Biochemist: The target is an ACB domain-containing protein from Ecdysozoa: MGSAVEEAFEKSAADVRNLKSRPTDSELLEVYGLYKQATVGDNNEDAPRFLEFKAKSKWSAWKSYEGISKEEAMQKYTEKVQELVKKYGLT

The starting antibody Fv, numbered sequentially along its heavy (H:) and light (L:) chains, is: VH: EVKLEESGGGLVQPGGSMKLSCVASRFTIRLLAMNWVRQSPEKGLEWVAQIEPKALNYATHYAESVKGRFTISRDDSKSSVYLQMNNLRAEDTGIYYCTGIFFKNWGQGTLVTVSA VL: DIVMTQAAPSVPVTPGESVSISCRSSKSVLIDNGISLLYWFLQRPGQSPQLLIYRASERDSGVPDRFSGSGSGTAFTLRISRVEAEDVGVYYCMQSYEEPLTFGAGTKLELK

Predicted structure:
Amino acid sequence: MGSAVEEAFEKSAADVRNLKSRPTDSELLEVYGLYKQATVGDNNEDAPRFLEFKAKSKWSAWKSYEGISKEEAMQKYTEKVQELVKKYGLT
Amino acid sequence: EVKLEESGGGLVQPGGSMKLSCVASRFTIRLLAMNWVRQSPEKGLEWVAQIEPKALNYATHYAESVKGRFTISRDDSKSSVYLQMNNLRAEDTGIYYCTGIFFKNWGQGTLVTVSA
Amino acid sequence: DIVMTQAAPSVPVTPGESVSISCRSSKSVLIDNGISLLYWFLQRPGQSPQLLIYRASERDSGVPDRFSGSGSGTAFTLRISRVEAEDVGVYYCMQSYEEPLTFGAGTKLELK
């Protein structure tokens, strides 16, 4: 059953791959964290032991949204992607 | 564009104190671990300290040479990182850079000179 | 502490030539998934360090493909093909396998 929130989320996931320019690492981490919270829910994985910086940062970004419902995460994801589309443009 | 800007450096006598600031503009640092790295002609590039983001409880990490004398802190609402330096020594002289965990964005550095 | 050794303090080069810069670590920086936690930076005169390579071989976004990294474990090489005047500066390796993060002493690339 697709809701308007789910449909907007799916469109945003497609749009973020079509930005004209690459977002900053901080912007990409925000998008990643919200996407994982929206699709998986709370981060229940252990923190990485040997830091590859990307893996640990992705883990932390996802963890930062702990407690937010999947539906709320979808809404926040959509809002963030819309900001990036406005800032960077679509192809 | 992303910019990190360090400030607060200057001349200080041995045993003195100084606080460095680093402000990020046009992006948030709240999801990133942040570092201080210093550079001197004698020792080259030297990692000094790291502070983790909120998800890792703002945990701090220090090079052995600065433990007990330096304190790294952050204020995510101001997109800022700080380095409180106490009991400064001649070997602390150098250019201090602020950089994120990916080491992609570096400030221009702020010079700290510890001299009698 | 992991010691990062760049044996050559400087390397002279003629524009258009290729050059290799070596880095060795005193301990393997290879993690379980086959990635070596090794970085290369360029510091041009009067500038802050610039990331070139991470994970021993991955170019950072916007870094020209004439820069390439290779090696694994304890021995690493940065290769610069068709050197340009803007490549002049000091090249540093760094490991992030364990605390403290440590840098090599640098290798200065100089035009002949």

Structural biologist: All the structures and outcomes here are computed rather than measured, so real binding may differ.

Biochemist: Would H:p.Thr28Asn/H:p.Ala55Gly be preferred over the starting design? In CDR-H1, H:Thr28 hydrogen-bonds through its backbone to the target's Ser26; in CDR-H2, H:Ala55 rests against the target's Ser60 and Lys63.

Structural biologist: Yes, it is predicted to bind better, and both substitutions stay. Asparagine keeps the backbone bond. Glycine only grazes the helix, while H:Leu56 gains contact with Ser60, so losing the methyl may let the loop settle.

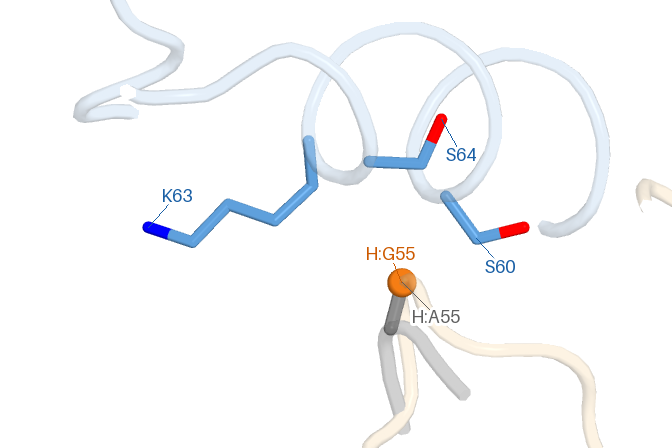
H:p.Ala55Gly beside target Ser60, Lys63 and Ser64, with the old side chain gray, the new orange and target residues blue. In every panel, a dashed line is a polar contact in that particular model; a bond that most other predictions lack is treated as absent in the text.

Biochemist: Does H:p.Phe102Leu/L:p.Leu101Phe improve binding, or is it a liability? H:Phe102 in CDR-H3 contacts Asp25, Phe53 and Lys54, and L:Leu101 in CDR-L3 touches Phe53.

Structural biologist: It's a predicted liability. Both replacements keep those partners, so the contacts leave the loss unexplained. Perhaps the shapes fit less well around Phe53.

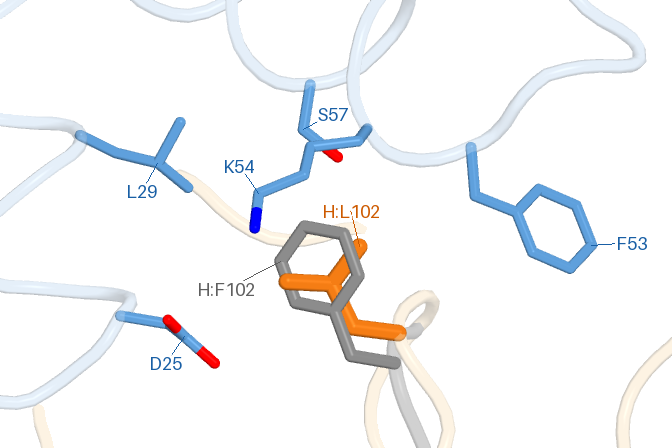
H:p.Phe102Leu with target Asp25, Phe53 and Lys54.

Biochemist: H:Leu31 lies against Leu29, Glu30 and Ala61, while L:Glu98 has no steady contact. So if I introduce H:p.Leu31Gln/L:p.Glu98Asp, does binding go down?

Structural biologist: No, predicted binding goes up, and both carry forward. Glutamine keeps the packing and adds hydrogen bonds to Ser64 and Tyr65, plausibly because its amide suits this partly polar groove. The aspartate merely brushes Leu51, though its share can't be separated.

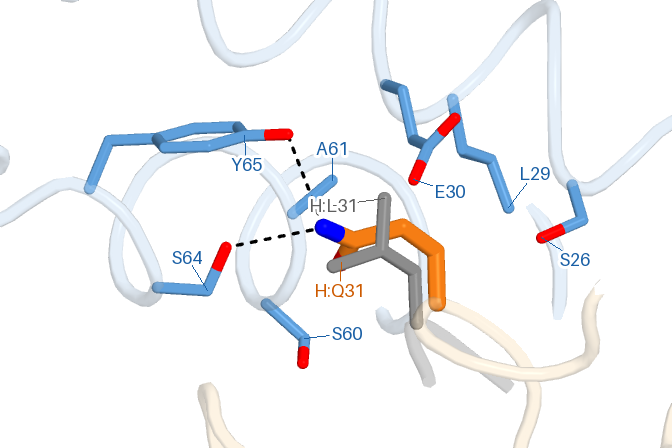
H:p.Leu31Gln among target Leu29, Glu30, Ala61, Ser64 and Tyr65.

Biochemist: True or false: H:p.Ile101Val/L:p.Ile31Leu would boost affinity. H:Ile101 touches Phe53, and L:Ile31 in CDR-L1 touches Glu52.

Structural biologist: False; predicted affinity stays about level, so neither is kept. Valine still reaches Phe53, and leucine contacts Phe50 instead of Glu52. These conservative swaps seem to trade like for like.

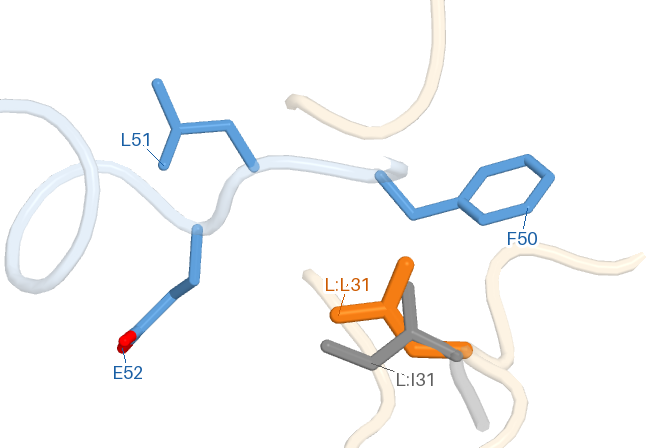
L:p.Ile31Leu near target Phe50, Leu51 and Glu52.

Biochemist: Verdict on H:p.Gln31Leu/H:p.Glu52Leu/L:p.Asp32Val? H:Gln31 bonds to Ser64 and Tyr65, while H:Glu52 and L:Asp32 form salt bridges with Lys56 and Arg49, respectively.

Structural biologist: Strongly detrimental, by prediction. H:Leu31 packs without hydrogen bonds, H:Leu52 has no stable partner, and L:Val32 meets Phe50. Stripping polar partners from three sites at once probably costs far more than the hydrophobic contact returns.

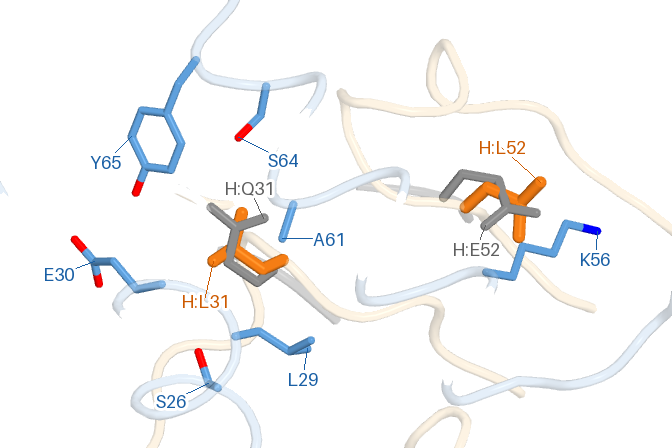
H:p.Gln31Leu/H:p.Glu52Leu with target Lys56, Ser64 and Tyr65.

Biochemist: Would H:p.Ile29Gln/H:p.Gln31Thr be preferred over the best design so far? H:Ile29 skims Ser26, and H:Gln31 spans Leu29 and Glu30 to Ala61, Ser64 and Tyr65.

Structural biologist: No, the best design so far is predicted to bind better. H:Gln29 still only skims Ser26. Threonine hydrogen-bonds to Ser26 but loses Ala61, Ser64 and Tyr65, suggesting that this position needs reach as well as polarity.

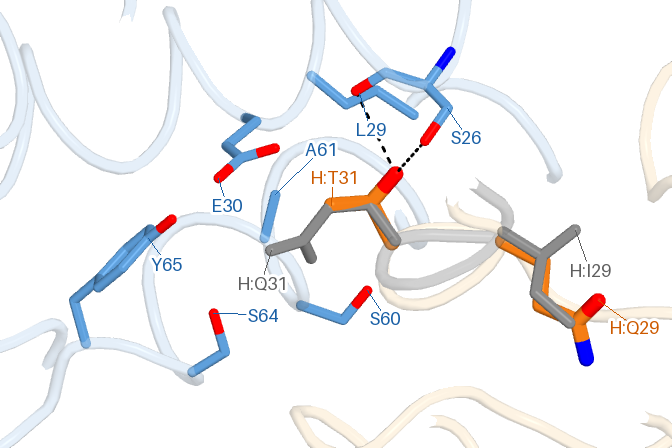
H:p.Ile29Gln/H:p.Gln31Thr with target Ser26, Leu29, Ser64 and Tyr65.

Biochemist: Does H:p.Lys104Arg/L:p.Leu101Arg help, or is it a liability? H:Lys104 pairs with Asp25, and L:Leu101 sits against Phe53.

Structural biologist: It's a large predicted liability. H:Arg104 keeps the salt bridge but approaches the like-charged Arg22. L:Arg101 still contacts Phe53, bringing charge into a hydrophobic cluster. Either could be responsible.

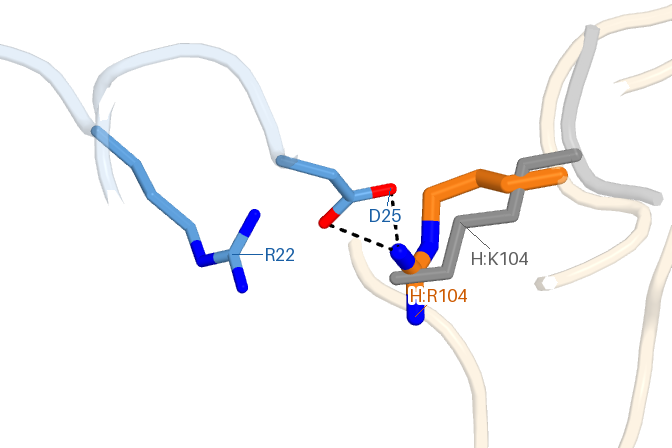
H:p.Lys104Arg with target Arg22 and Asp25.

Biochemist: H:Leu32 touches Ser26, H:Phe102 meets Asp25, Phe53 and Lys54, and L:Leu101 meets Phe53. If I introduce H:p.Leu32Tyr/H:p.Phe102Met/L:p.Leu101Lys, does binding go down?

Structural biologist: Yes, predicted binding drops sharply. The variant can't be placed reliably on the target, so there are no trustworthy contacts to read. Extra bulk near Ser26, or a lost ring and added charge near Phe53, are only guesses.

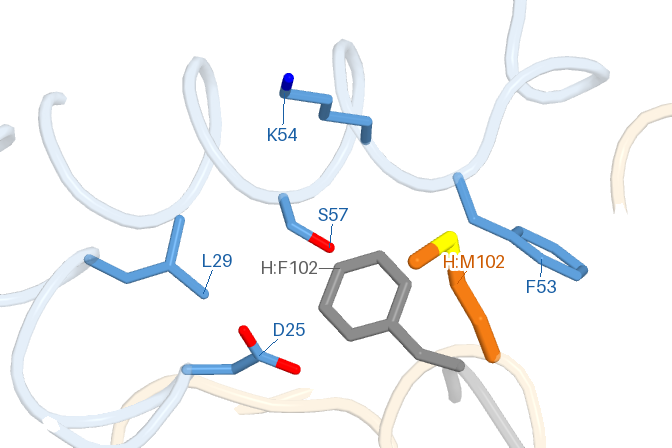
H:p.Phe102Met overlaid on the earlier design's pose, with target Asp25, Phe53 and Lys54.

Biochemist: True or false: H:p.Gln31Leu/H:p.Gly55Ala would raise affinity. H:Gln31 bonds to Ser64 and Tyr65, and H:Gly55 lightly contacts the same helix.

Structural biologist: False; expected affinity falls steeply. Alanine regains its packing on Ser60 and Lys63, but leucine can't make glutamine's hydrogen bonds, and H:Asn28 loses one to Ser26. Here, added nonpolar contact appears a poor replacement for polar bonds.

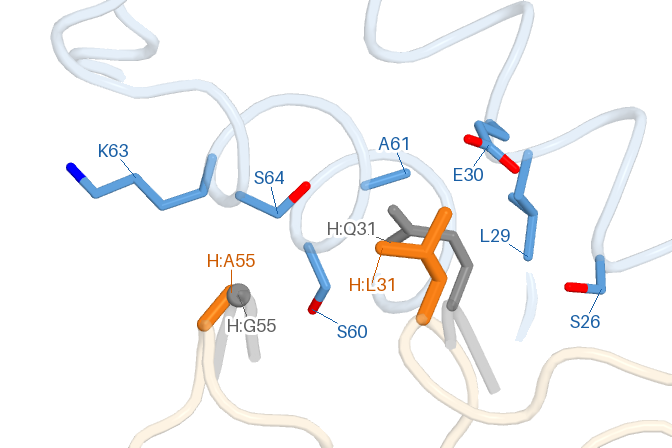
H:p.Gln31Leu/H:p.Gly55Ala with target Ser60, Ala61, Lys63 and Ser64.

Biochemist: Verdict on L:p.Ser96Glu/L:p.Tyr97Trp? In CDR-L3, L:Ser96 touches Phe53 and L:Tyr97 grazes Leu51.

Structural biologist: Detrimental in the prediction. The contacts are unchanged and offer no clear cause. Glutamate may be uncomfortable beside the Phe53 ring, and the larger tryptophan finds no new partner.

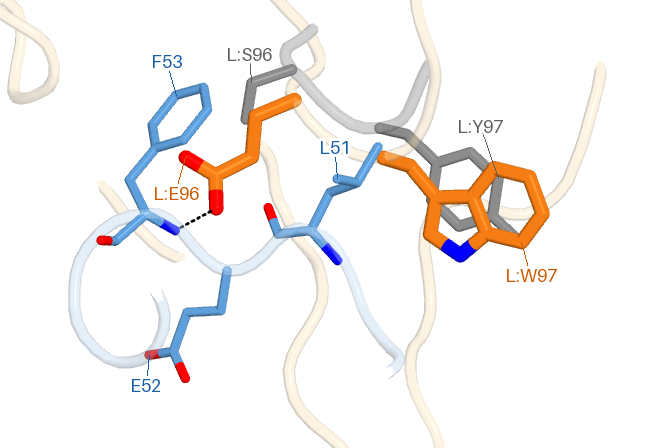
L:p.Ser96Glu/L:p.Tyr97Trp near target Leu51, Glu52 and Phe53.

Biochemist: Would H:p.Ile29Ala/H:p.Leu32Val be preferred for engaging the target? H:Ile29 makes glancing contact with Ser26, and H:Leu32 leans on it.

Structural biologist: No, the best design so far is predicted to bind far better. Both smaller residues keep those contacts, but H:Asn28 loses a hydrogen bond to Ser26. The larger side chains may support the shape of CDR-H1.

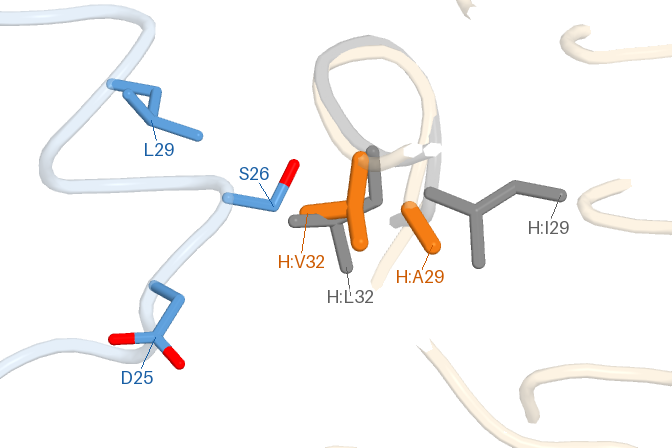
H:p.Ile29Ala/H:p.Leu32Val near target Asp25, Ser26 and Leu29.

Biochemist: Is L:p.Leu37Met/L:p.Ser96Gly an improvement or a liability? L:Leu37 contacts Glu52, and L:Ser96 contacts Phe53.

Structural biologist: Neither; it's predicted to be roughly neutral and isn't kept. Methionine reaches both Glu52 and Phe53, while glycine hardly meets Phe53 and L:Leu101 loses it. The gain and losses may cancel.

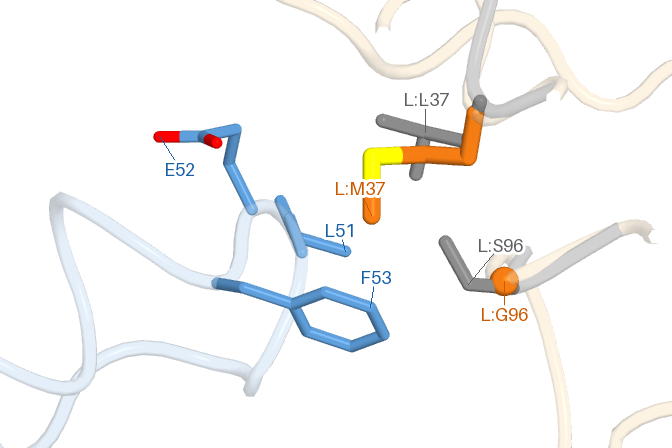
L:p.Leu37Met/L:p.Ser96Gly near target Leu51, Glu52 and Phe53.

Biochemist: H:Ile101 touches Phe53, L:Leu37 touches Glu52, and L:Glu58 in CDR-L2 has no steady partner. So with H:p.Ile101Val/L:p.Leu37Tyr/L:p.Glu58Asp, does binding go down?

Structural biologist: No, predicted binding rises, and all three carry forward. Valine holds Phe53, tyrosine brushes Arg49, Leu51 and Glu52, and aspartate stays out of contact. Elsewhere, H:Trp47 and H:Gln50 pick up Phe50 and H:Glu52 packs against Lys56, though H:Gln31 loses its Tyr65 bond. A subtle reseating may explain the gain. The valine appeared in a neutral step earlier, so I can't credit it alone.

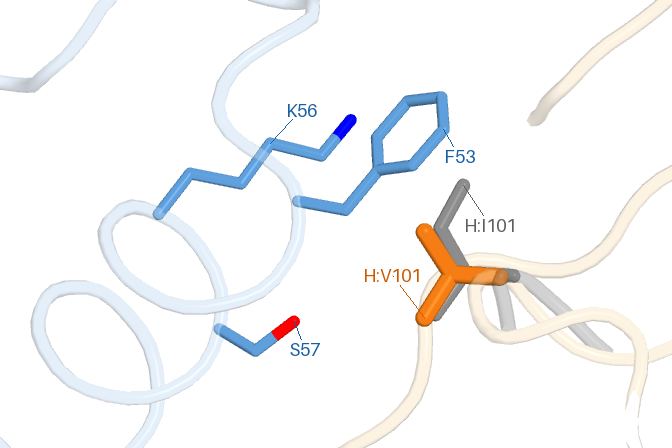
H:p.Ile101Val with target Phe53, Lys56 and Ser57.

Biochemist: True or false: H:p.Leu56Ile/H:p.Phe102Met would boost affinity. H:Leu56 covers Lys56, Trp59 and Ser60, and H:Phe102 contacts Asp25, Phe53, Lys54 and Ser57.

Structural biologist: False; modelled affinity goes far down. Isoleucine keeps its partners, but methionine loses Asp25 and Ser57. A broad, rigid ring probably fills this space between helices better than a flexible chain.

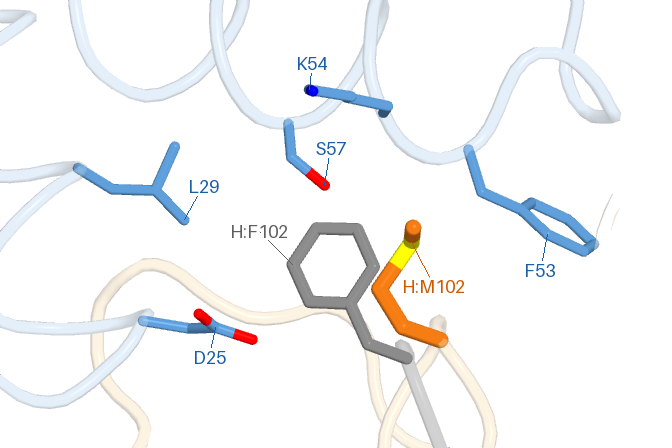
H:p.Phe102Met with target Asp25, Phe53, Lys54 and Ser57.

Biochemist: Verdict on H:p.Gln31Leu/H:p.Val101Ala/L:p.Tyr97Leu? H:Gln31 bonds to Ser64, H:Val101 rests on Phe53, and L:Tyr97 skims Arg49 and Leu51.

Structural biologist: Predicted to be severely detrimental. The Ser64 bond disappears, alanine scarcely reaches Phe53, and L:Ser96 loses that ring too. A new backbone hydrogen bond from L:Leu97 to Arg49 apparently can't compensate.

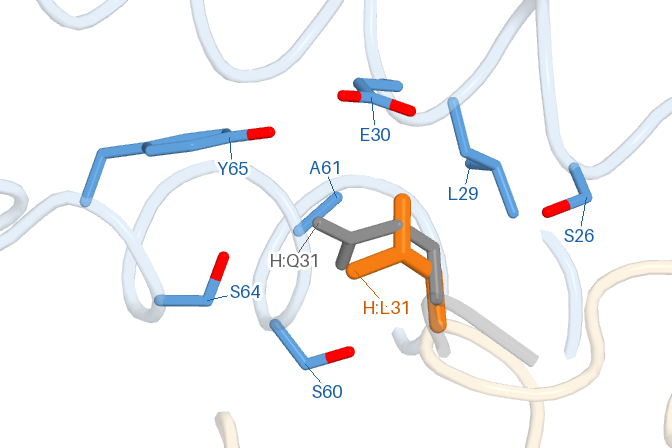
H:p.Gln31Leu with target Leu29, Glu30, Ala61 and Ser64.

Biochemist: Would H:p.Pro53Arg/H:p.Phe103Tyr be preferred over the best design so far? H:Pro53 just reaches Ser60, and H:Phe103 packs against the target's Phe53.

Structural biologist: No, it is predicted to bind far worse, with no dependable pose to inspect. Losing proline might reshape CDR-H2, or the added hydroxyl might be poorly accommodated near Phe53, but that is speculation.

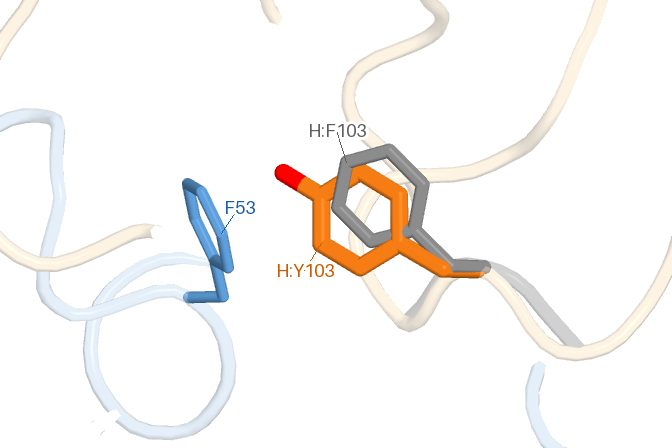
H:p.Phe103Tyr overlaid on the earlier design's pose, with target Phe53.

Biochemist: Does H:p.Leu32Met/L:p.Tyr39Val/L:p.Asp98Tyr improve binding, or is it a liability? H:Leu32 contacts Ser26, L:Tyr39 grazes Phe53, and L:Asp98 grazes Leu51.

Structural biologist: It's a major predicted liability. Methionine and the new tyrosine keep the old contacts, while valine loses Phe53. So small a change at the interface hardly explains the drop; L:Tyr39 may help support the surrounding loops.

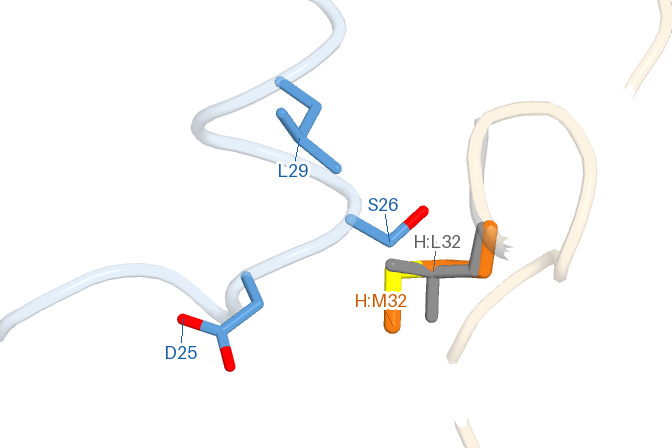
H:p.Leu32Met near target Asp25, Ser26 and Leu29.

Biochemist: Which design comes out best overall?

Structural biologist: The one carrying H:p.Thr28Asn/H:p.Leu31Gln/H:p.Ala55Gly/H:p.Ile101Val and L:p.Leu37Tyr/L:p.Glu58Asp/L:p.Glu98Asp. It is predicted to bind far better than the start, with a confidently modelled interface.

Its sequence is: VH: EVKLEESGGGLVQPGGSMKLSCVASRFNIRQLAMNWVRQSPEKGLEWVAQIEPKGLNYATHYAESVKGRFTISRDDSKSSVYLQMNNLRAEDTGIYYCTGVFFKNWGQGTLVTVSA VL: DIVMTQAAPSVPVTPGESVSISCRSSKSVLIDNGISYLYWFLQRPGQSPQLLIYRASDRDSGVPDRFSGSGSGTAFTLRISRVEAEDVGVYYCMQSYDEPLTFGAGTKLELK

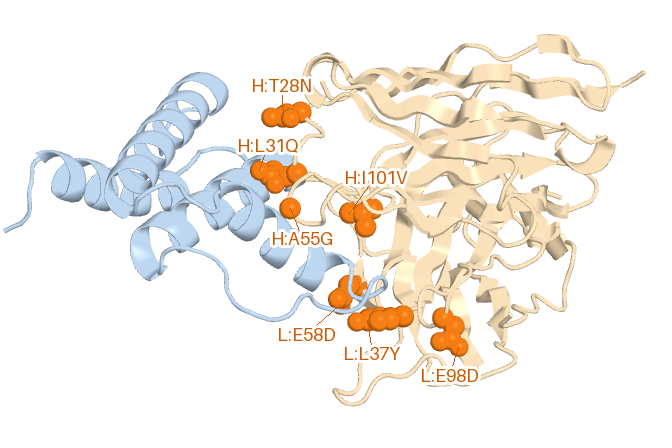
The whole final complex, with the target pale blue, the binder pale orange and side chains that differ from the start as orange spheres.

Biochemist: What does this target want from a binder?

Structural biologist: The predictions favor a hydrophobic enclosure for the target's Phe53, made by H:Val101, H:Phe102, H:Phe103 and L:Leu101, with a small residue at L:96. The nearby Phe50 takes further packing from H:Trp47 and H:Gln50. Along the helices, they favor a long polar H:Gln31 reaching Ser64, H:Asn28 bonding to Ser26 and Glu30, and tiny H:Gly55 beside H:Leu56, which covers Trp59. Charges pair up around these patches: H:Arg30 with Glu30, H:Glu52 with Lys56, and H:Lys104 with Asp25.

They disfavor new charges beside Phe53, replacing the CDR-H3 phenylalanines, changing H:Ile29 or H:Leu32, and swapping polar partners for hydrophobic ones. Every step changes several residues together, so these preferences are inferences from combinations.